# Side-chain replacements in a minibinder against glutaredoxin

The target is glutaredoxin: MRVPAVTGRDNGGMFGRAKKKDAAKDPAARTVTLIGKPGCHLCDDARAVVEAVCAETGARWEERDILQDEALYKEYWEQIPVVLVDGEQHTFWRVDADRLRRELGA

The starting minibinder, which serves as the first template, is: GGEEEELRELMAAAPEWPLEVVLRAARKLRAGERPSRMEALAFVRLAPSFRRMAREGGDEEVLRDLPSAQEIERLKAEARRVLEAS

Computed backbone of the complex, before any changes:
């Protein structure tokens, strides 16, 4: 009765791999950041897509205004609107809902 | 330097995003109209990079509205003269 007990029932090995892979792609654990400014039509379009995808997938989202943060202005003002996922740039100017959904793991 | 900072300050106060300003400048320059200083600065500093970004991103609407790379260089010379006259 030892062969089944010695087979890879090491919980840490199997579950650890699956949990790490699944956690990296769990939309609810992700945060989308929209970087833009007031009065920007592309920013309004991007916001609509981000809001809809995050509502659908459970991802959190936030918005940053480059006019309220000099460092954000220096880095992003040419590219706005910019969308980050967990701090990493996903796209600029326009947001594709399918691409964003896939990036989030949905 | 000083032009990039001036443009940044002007654009921070403006209601439009930089691409809209560049496109308006292009329209004025093509028509022989005098752009504002902000519009001239934005065109000179940003039009080439915005065309490159639009090509890389596949943004056909922006590419249609921007001048060709060759025309951008001609219009930059006109915008530069506006800046130097002011």
């Amino acid at each position: 009765m030892r062969v089944p007990a010695v087979t890879g029932r090491d919980n840490g090995g199997m579950f650890g791999r699956a949990k790490k892979k699944d956690a990296a792609k769990d939309p609810a654990a992700r945060t989308v950041t929209l970087i833009g400014k007031p009065g920007c039509h592309l920013c309004d379009d991007a916001r609509a897509v981000v809001e809809a995808v995050c509502a659908e997938t459970g991802a959190r989202w936030e918005e940053r205004d480059i006019l309220q943060d000099e460092a954000l202005y220096k880095e992003y003002w040419e590219q706005i609107p910019v969308v980050l996922v967990d701090g990493e740039q996903h796209t600029f100017w326009r947001v594709d809902a399918d691409r964003l959904r896939r990036e989030l793991g949905a | 330097g000083g032009e990039e900072e001036e443009l940044r300050e002007l654009m921070a106060a403006a209601p439009e995003w930089p691409l809209e300003v560049v496109l308006r400048a292009a329209r004025k320059l093509r028509a022989g109209e005098r752009p504002s200083r902000m519009e001239a600065l934005a065109f000179v500093r940003l039009a080439p990079s915005f065309r490159r970004m639009a090509r890389e991103g596949g943004d056909e609407e922006v590419l249609r509205d921007l001048p060709s790379a060759q025309e951008i260089e001609r219009l930059k010379a006109e915008a530069r003269r506006v800046l130097e006259a002011s």

All structures and outcomes described here come from computational prediction, not from measurement.

## p.Arg8Glu

The predicted binding outlook for p.Arg8Glu is neutral. At this position in the binder's first helix, glutamate preserves the packing and backbone hydrogen bond with target Tyr73, and also touches and hydrogen-bonds to target Trp77. The added contacts bring no advantage, and the template stands.

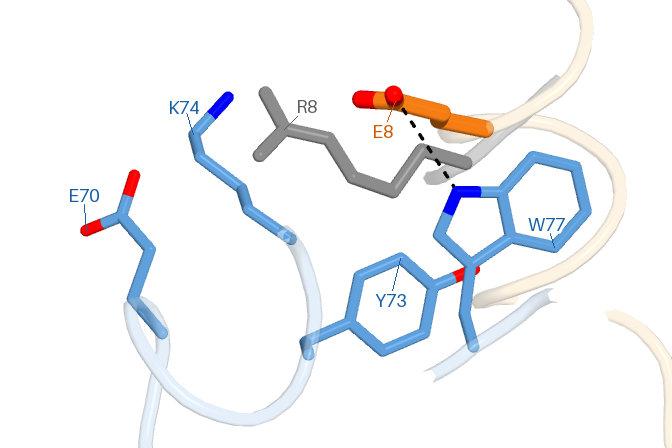
The p.Arg8Glu site, with the old side chain gray, the new one orange, and target Glu70, Tyr73, Lys74 and Trp77 blue. In every panel, a dashed line is a polar contact in that particular model; some don't hold up in repeat predictions, and the text doesn't count them.

## p.Pro18Glu

Incorporating p.Pro18Glu is predicted to reduce affinity. Pro18, in the binder's second helix, rests against target Trp77, whereas the variant cannot be placed reliably. A charged side chain may be a poor substitute for a compact nonpolar ring beside the indole. Proline stays.

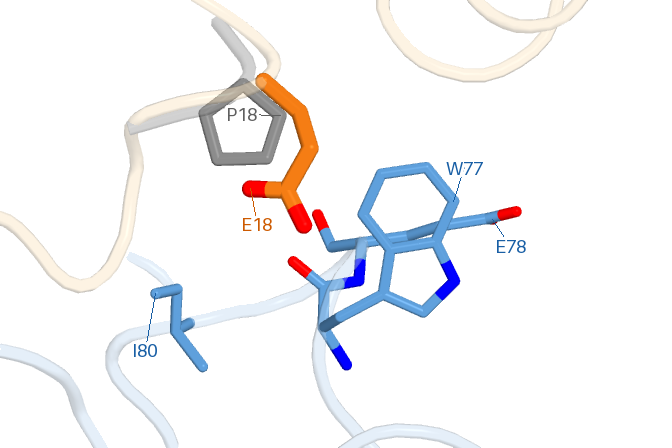
The p.Pro18Glu variant overlaid on the template pose, with target Trp77, Glu78 and Ile80.

## p.Glu16Trp

The replacement p.Glu16Trp is expected to leave the complex about as stable as before, and is not adopted. Either residue in this binder loop hydrogen-bonds to target Lys37 through the backbone, an interaction that need not depend on the side chain.

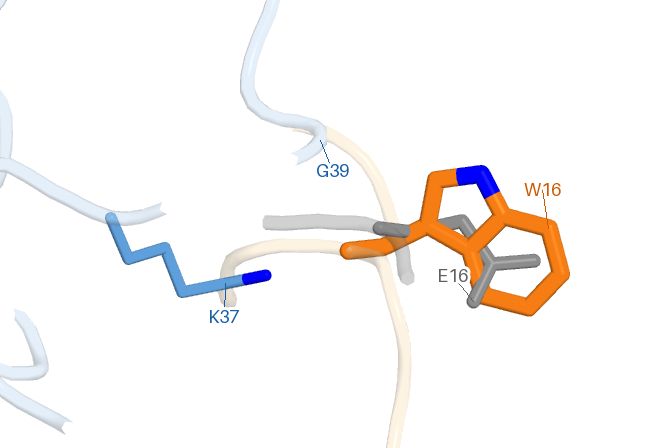
The p.Glu16Trp site with target Lys37 and Gly39.

## p.Met11Arg and p.Glu16Asp

For p.Met11Arg with p.Glu16Asp, the computed binding outlook is negative. In the template, binder Met11 lies against target Trp77 and binder Glu16 makes its backbone bond to target Lys37; the variant has no dependable pose. Putting a charge in place of nonpolar methionine is a plausible cause, but neither replacement is tested alone. Both are discarded.

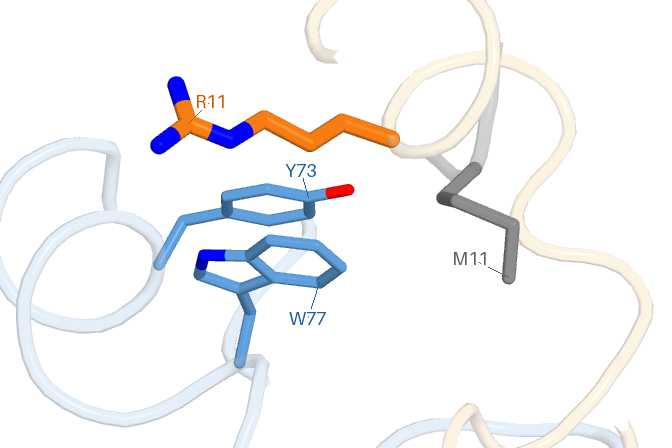
The p.Met11Arg site with target Tyr73 and Trp77.

## p.Arg8Ala

Introducing p.Arg8Ala leaves predicted affinity essentially unaltered. Alanine keeps the backbone bond to target Tyr73 but packs against target Trp77 instead, while binder Trp17 gains contact with target Pro81 and Trp93. The long arginine side chain appears dispensable, although it remains in the template.

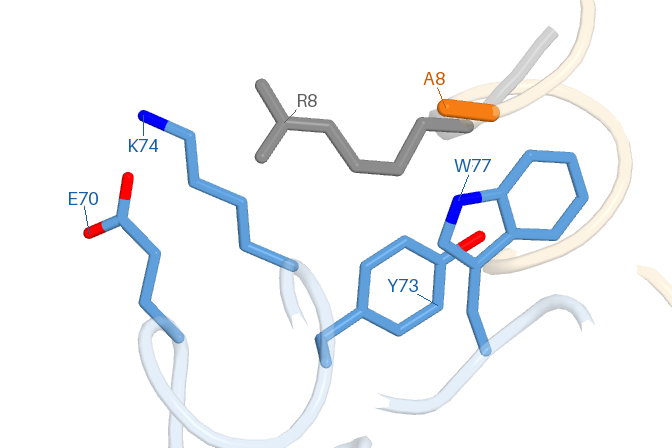
The p.Arg8Ala site with target Glu70, Tyr73, Lys74 and Trp77.

## p.Pro18Trp

The replacement p.Pro18Trp is expected to weaken the complex greatly, and is rejected. Where proline fits against target Trp77, tryptophan yields no credible bound arrangement. Hydrophobicity alone therefore seems insufficient, and proline's small size or backbone constraint may matter.

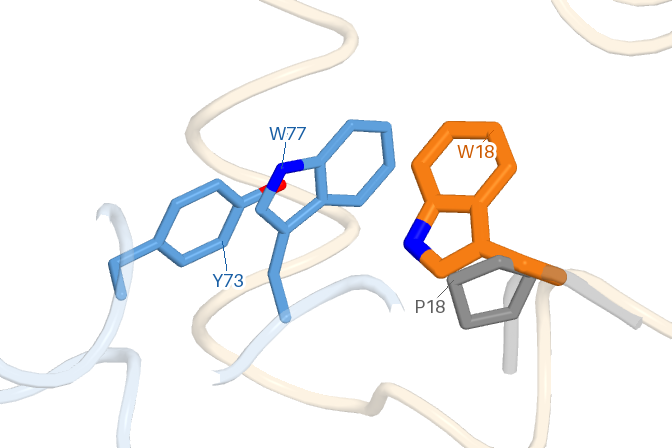
The p.Pro18Trp variant overlaid on the template pose, with target Tyr73 and Trp77.

## p.Leu46Lys

The modelled binding outlook for p.Leu46Lys is neutral. In the binder's third helix, lysine retains leucine's contacts with target Trp77 and Glu78 and adds a salt bridge to the latter; binder Trp17 also reaches target Trp93. The cost of desolvating the charges may offset the new attraction. Leucine is kept.

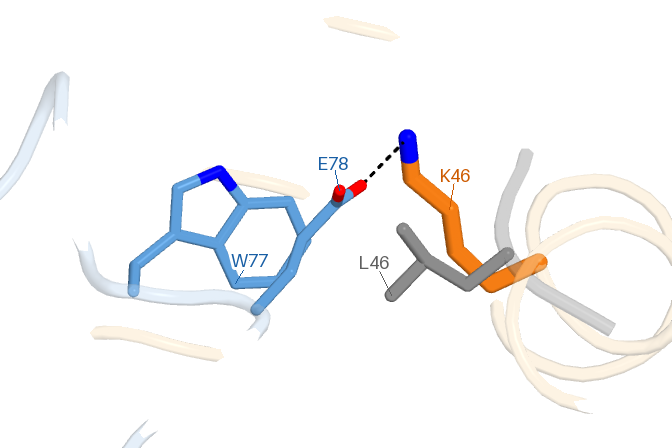
The p.Leu46Lys site with target Trp77 and Glu78.

## p.Met53Leu

Incorporating p.Met53Leu is not predicted to alter affinity appreciably. Met53, in the binder's third helix, touches target Gln79, Phe92 and Trp93. Leucine keeps only the aromatic partners, suggesting that these matter more to a nonpolar side chain here. The template is unchanged.

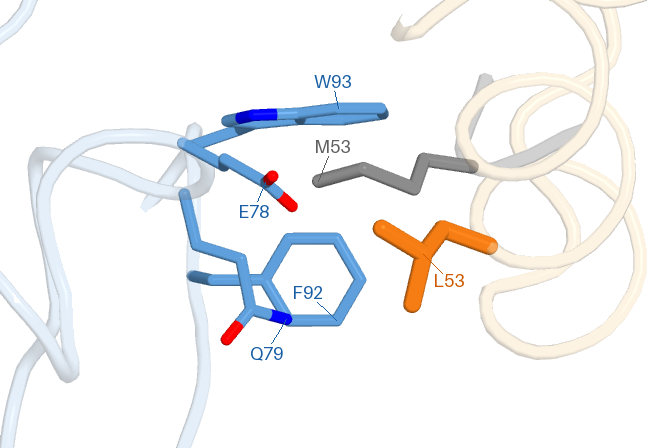
The p.Met53Leu site with target Glu78, Gln79, Phe92 and Trp93.

## p.Ser49Lys

The replacement p.Ser49Lys is expected to strengthen the complex. From the binder's third helix, serine scarcely reaches target Glu78, whereas lysine lies against it and forms a salt bridge. Length and positive charge probably turn a nearly idle position into a useful one without sacrificing a hydrophobic residue. Lys49 enters the template.

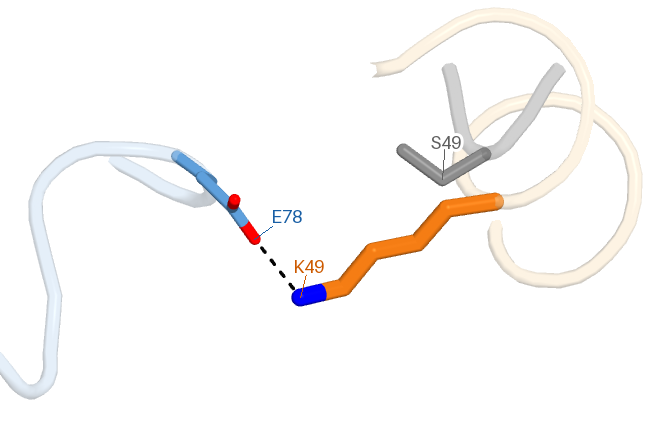
The p.Ser49Lys site with target Glu78.

## p.Leu19Tyr

For p.Leu19Tyr, the predicted binding outlook is negative. Both side chains, on the binder's second helix, meet target Trp93, and binder Ala12 even gains a backbone hydrogen bond to target Tyr73. The contacts do not explain the decline. Leucine stays.

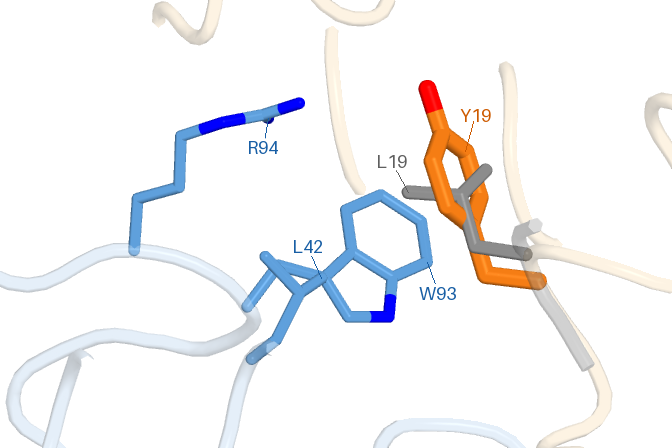
The p.Leu19Tyr site with target Leu42, Trp93 and Arg94.

## p.Trp17Ala

Introducing p.Trp17Ala is predicted to boost affinity greatly. In the template, this loop tryptophan touches target Lys37, Cys40, Ile66 and Ile80, and hydrogen-bonds to the Ile80 backbone. Alanine simply rests against target Leu42 and Ile80. Elsewhere, binder Met11 gains a backbone bond to target Lys37 and binder Glu20 meets target Leu42, while binder Met53 loses target Gln79.

The bulky indole, despite its contacts, may prevent the surrounding binder surface from settling well. Ala17 joins Lys49 in the template.

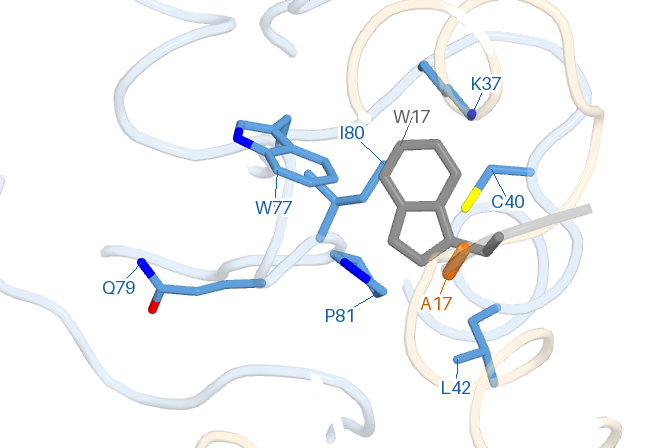
The p.Trp17Ala site with target residues including Lys37, Cys40, Leu42 and Ile80.

## p.Glu16Asn

The replacement p.Glu16Asn is expected to have little effect on the strength of the complex, and is not retained. The backbone bond to target Lys37 survives, so the negative charge at this binder position appears unnecessary.

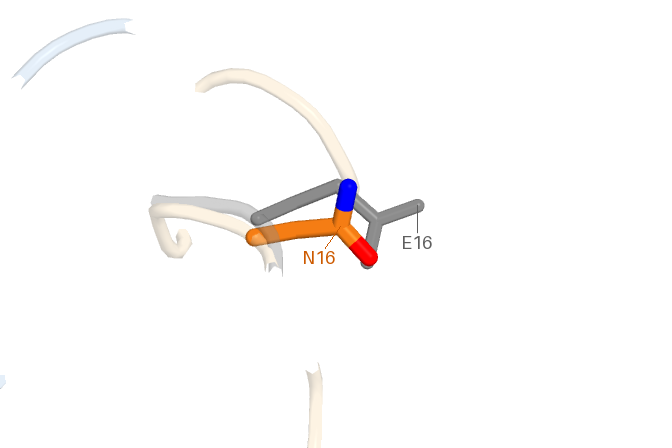
The p.Glu16Asn site, with no target residue near enough to be drawn.

## p.Pro18Leu and p.Lys49Arg

The computed binding outlook for p.Pro18Leu with p.Lys49Arg is strongly negative. In the template, binder Pro18 contacts target Trp77 and Glu78, and binder Lys49 pairs with that glutamate; the variant's placement is uncertain. Arginine conserves the charge, and earlier replacements of the proline fare badly, so leucine is the likelier cause, though this trial cannot separate them. Neither is kept.

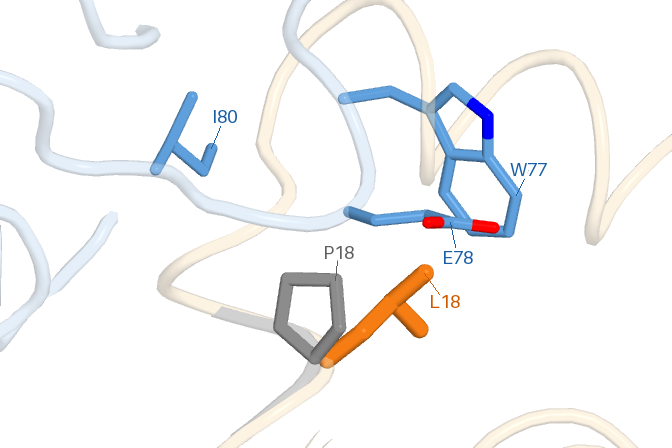
The p.Pro18Leu site overlaid on the template pose, with target Trp77, Glu78 and Ile80.

## p.Glu16Tyr

Incorporating p.Glu16Tyr leaves modelled affinity about the same. Tyrosine maintains the backbone bond to target Lys37 and additionally leans on target His41. That contact seems to be worth little, and the template keeps glutamate.

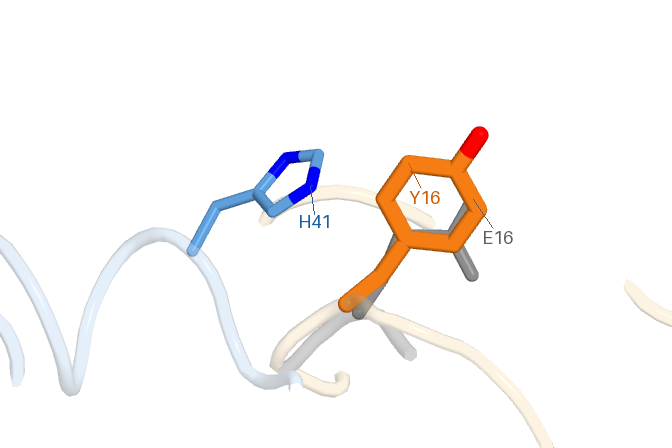
The p.Glu16Tyr site with target His41.

## p.Asp59Gln and p.Asp65Glu

Together, p.Asp59Gln and p.Asp65Glu are expected to strengthen the complex. Asp59, in a binder loop, forms a salt bridge with target Arg94. Glutamine instead hydrogen-bonds to target Thr91 and the backbone of target Phe92, and packs against target Phe92 and Trp93. In the binder's fourth helix, where Asp65 has no consistent partner, the longer Glu65 takes over the salt bridge. Binder Pro15, Met53 and Val62 also gain contacts with target Gly39, Gln79 and Arg94, respectively.

The pair may work by engaging the target's strand while keeping the arginine paired, but neither replacement can be credited alone. Both enter the template.

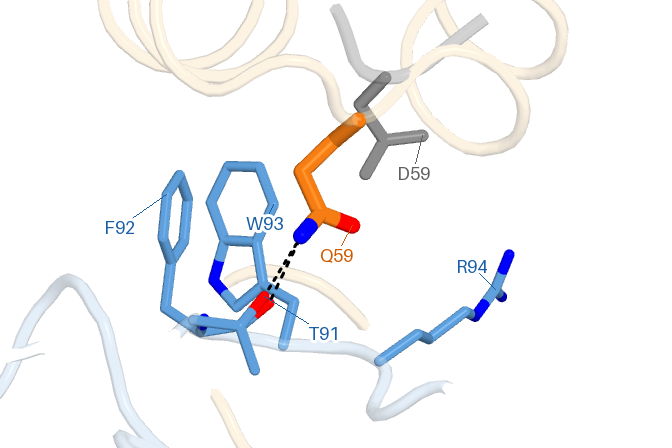
The p.Asp59Gln site with target Thr91, Phe92, Trp93 and Arg94.

## p.Arg8Tyr and p.Glu20Arg

For p.Arg8Tyr with p.Glu20Arg, the predicted binding outlook is neutral. Tyrosine preserves the contacts with target Tyr73 and Trp77 and adds target Lys74. Binder Arg20 keeps glutamate's contact with target Leu42, but loses target His41 and approaches the like charge of target Arg94. Binder Pro15 also parts from target Gly39. These changes may cancel, or each may be minor. The template stands.

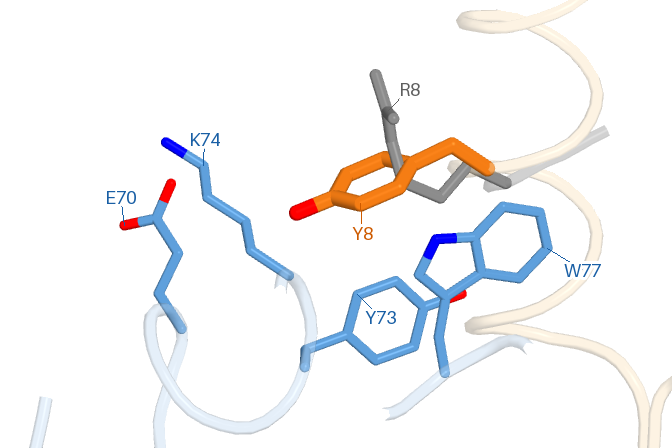
The p.Arg8Tyr site with target Glu70, Tyr73, Lys74 and Trp77.

## p.Pro18Trp on the current template

Introducing p.Pro18Trp into this template is predicted to reduce affinity. Proline's contacts with target Trp77 and Glu78 disappear, tryptophan finds no lasting partner, and the binder shifts. Binder Pro15 now meets target Trp77, and binder Glu16 forms a salt bridge with target Lys37 and touches target Ile80. However, binder Leu7 loses target Trp77 and binder Arg8 loses target Tyr73, suggesting that proline helps to seat the first helix too. It is retained.

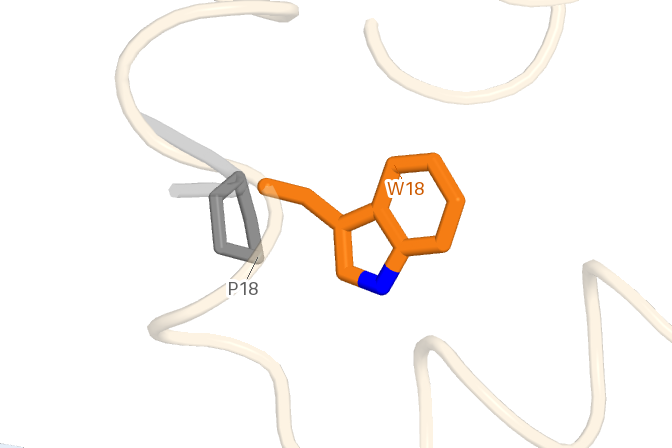
The p.Pro18Trp site, with the template binder overlaid on the variant's pose and no target residue near enough to be drawn.

## p.Phe50Asn and p.Met53Trp

The pair p.Phe50Asn and p.Met53Trp is expected to leave binding much as it is. Asparagine keeps phenylalanine's contact with target Trp93 but loses target Glu78, which tryptophan adds to methionine's former partners. Binder Glu20 and Gln59 gain hydrogen bonds to the backbones of target Leu42 and Arg94, respectively, while binder Lys49 stops packing against target Glu78. Bulk added on one helical turn may compensate for bulk removed from its neighbour. Neither replacement is adopted.

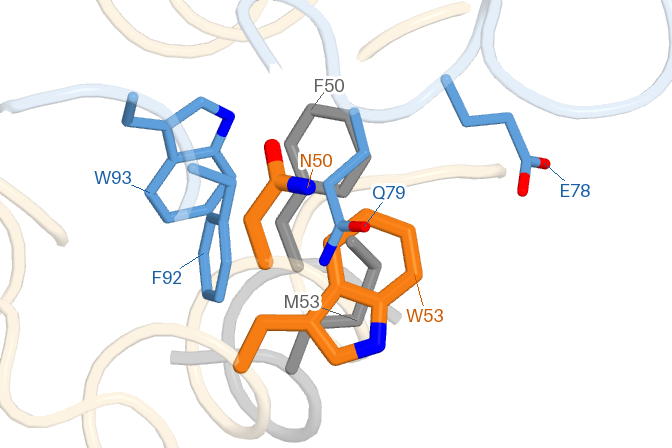
The p.Phe50Asn and p.Met53Trp sites with target Glu78, Gln79, Phe92 and Trp93.

## p.Arg8Ala and p.Leu19Tyr

The modelled binding outlook for p.Arg8Ala with p.Leu19Tyr is negative. Alanine still touches target Trp77 but holds target Tyr73 only by the backbone bond, while tyrosine keeps leucine's partners, target Leu42 and Trp93. Binder Pro15, Glu20 and Val62 lose target Gly39, His41 and Arg94, respectively, although binder Glu61 gains contact with that arginine. The single replacements on earlier templates point to tyrosine as the cause, perhaps through its bulk. Both are discarded.

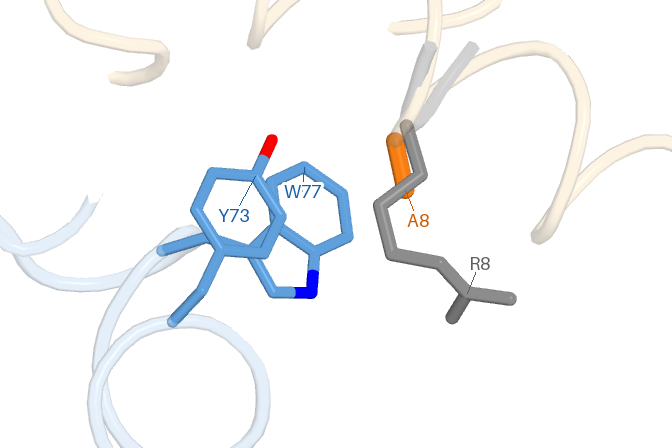
The p.Arg8Ala site with target Tyr73 and Trp77.

## What glutaredoxin wants from a binder

The best design carries p.Trp17Ala, p.Ser49Lys, p.Asp59Gln and p.Asp65Glu. Its interface is confidently modelled, and its predicted binding is far better than that of the starting design.

Its sequence is: GGEEEELRELMAAAPEAPLEVVLRAARKLRAGERPSRMEALAFVRLAPKFRRMAREGGQEEVLRELPSAQEIERLKAEARRVLEAS

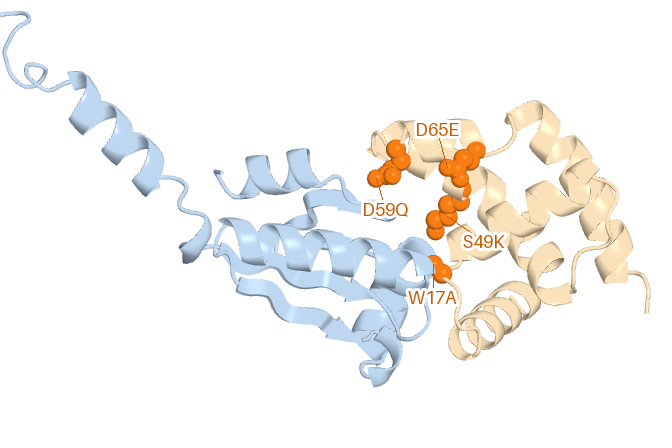
The whole final complex, with the target pale blue, the binder pale orange, and side chains that differ from the start as orange spheres.

The predictions favor nonpolar packing around target Trp77, supplied by binder Leu7, Met11 and especially Pro18, and around target Trp93, supplied by binder Leu19, Phe50, Met53 and Val62. They also favor small alanine over tryptophan at binder position 17, beside target Ile80. Polar side chains do well where they have the reach: binder Lys49 pairs with target Glu78, while binder Gln59 and Glu65, tested only together, engage the target from Thr91 to Arg94.

Binder positions 8 and 16, which bond through the backbone, accept varied side chains, and positions 46, 50 and 53 allow some latitude. The predictions argue against replacing binder Pro18, enlarging binder Leu19 to tyrosine and, less certainly, putting a charge in place of binder Met11. Overall, they favor side chains whose size and charge fit the site over those that merely add contacts.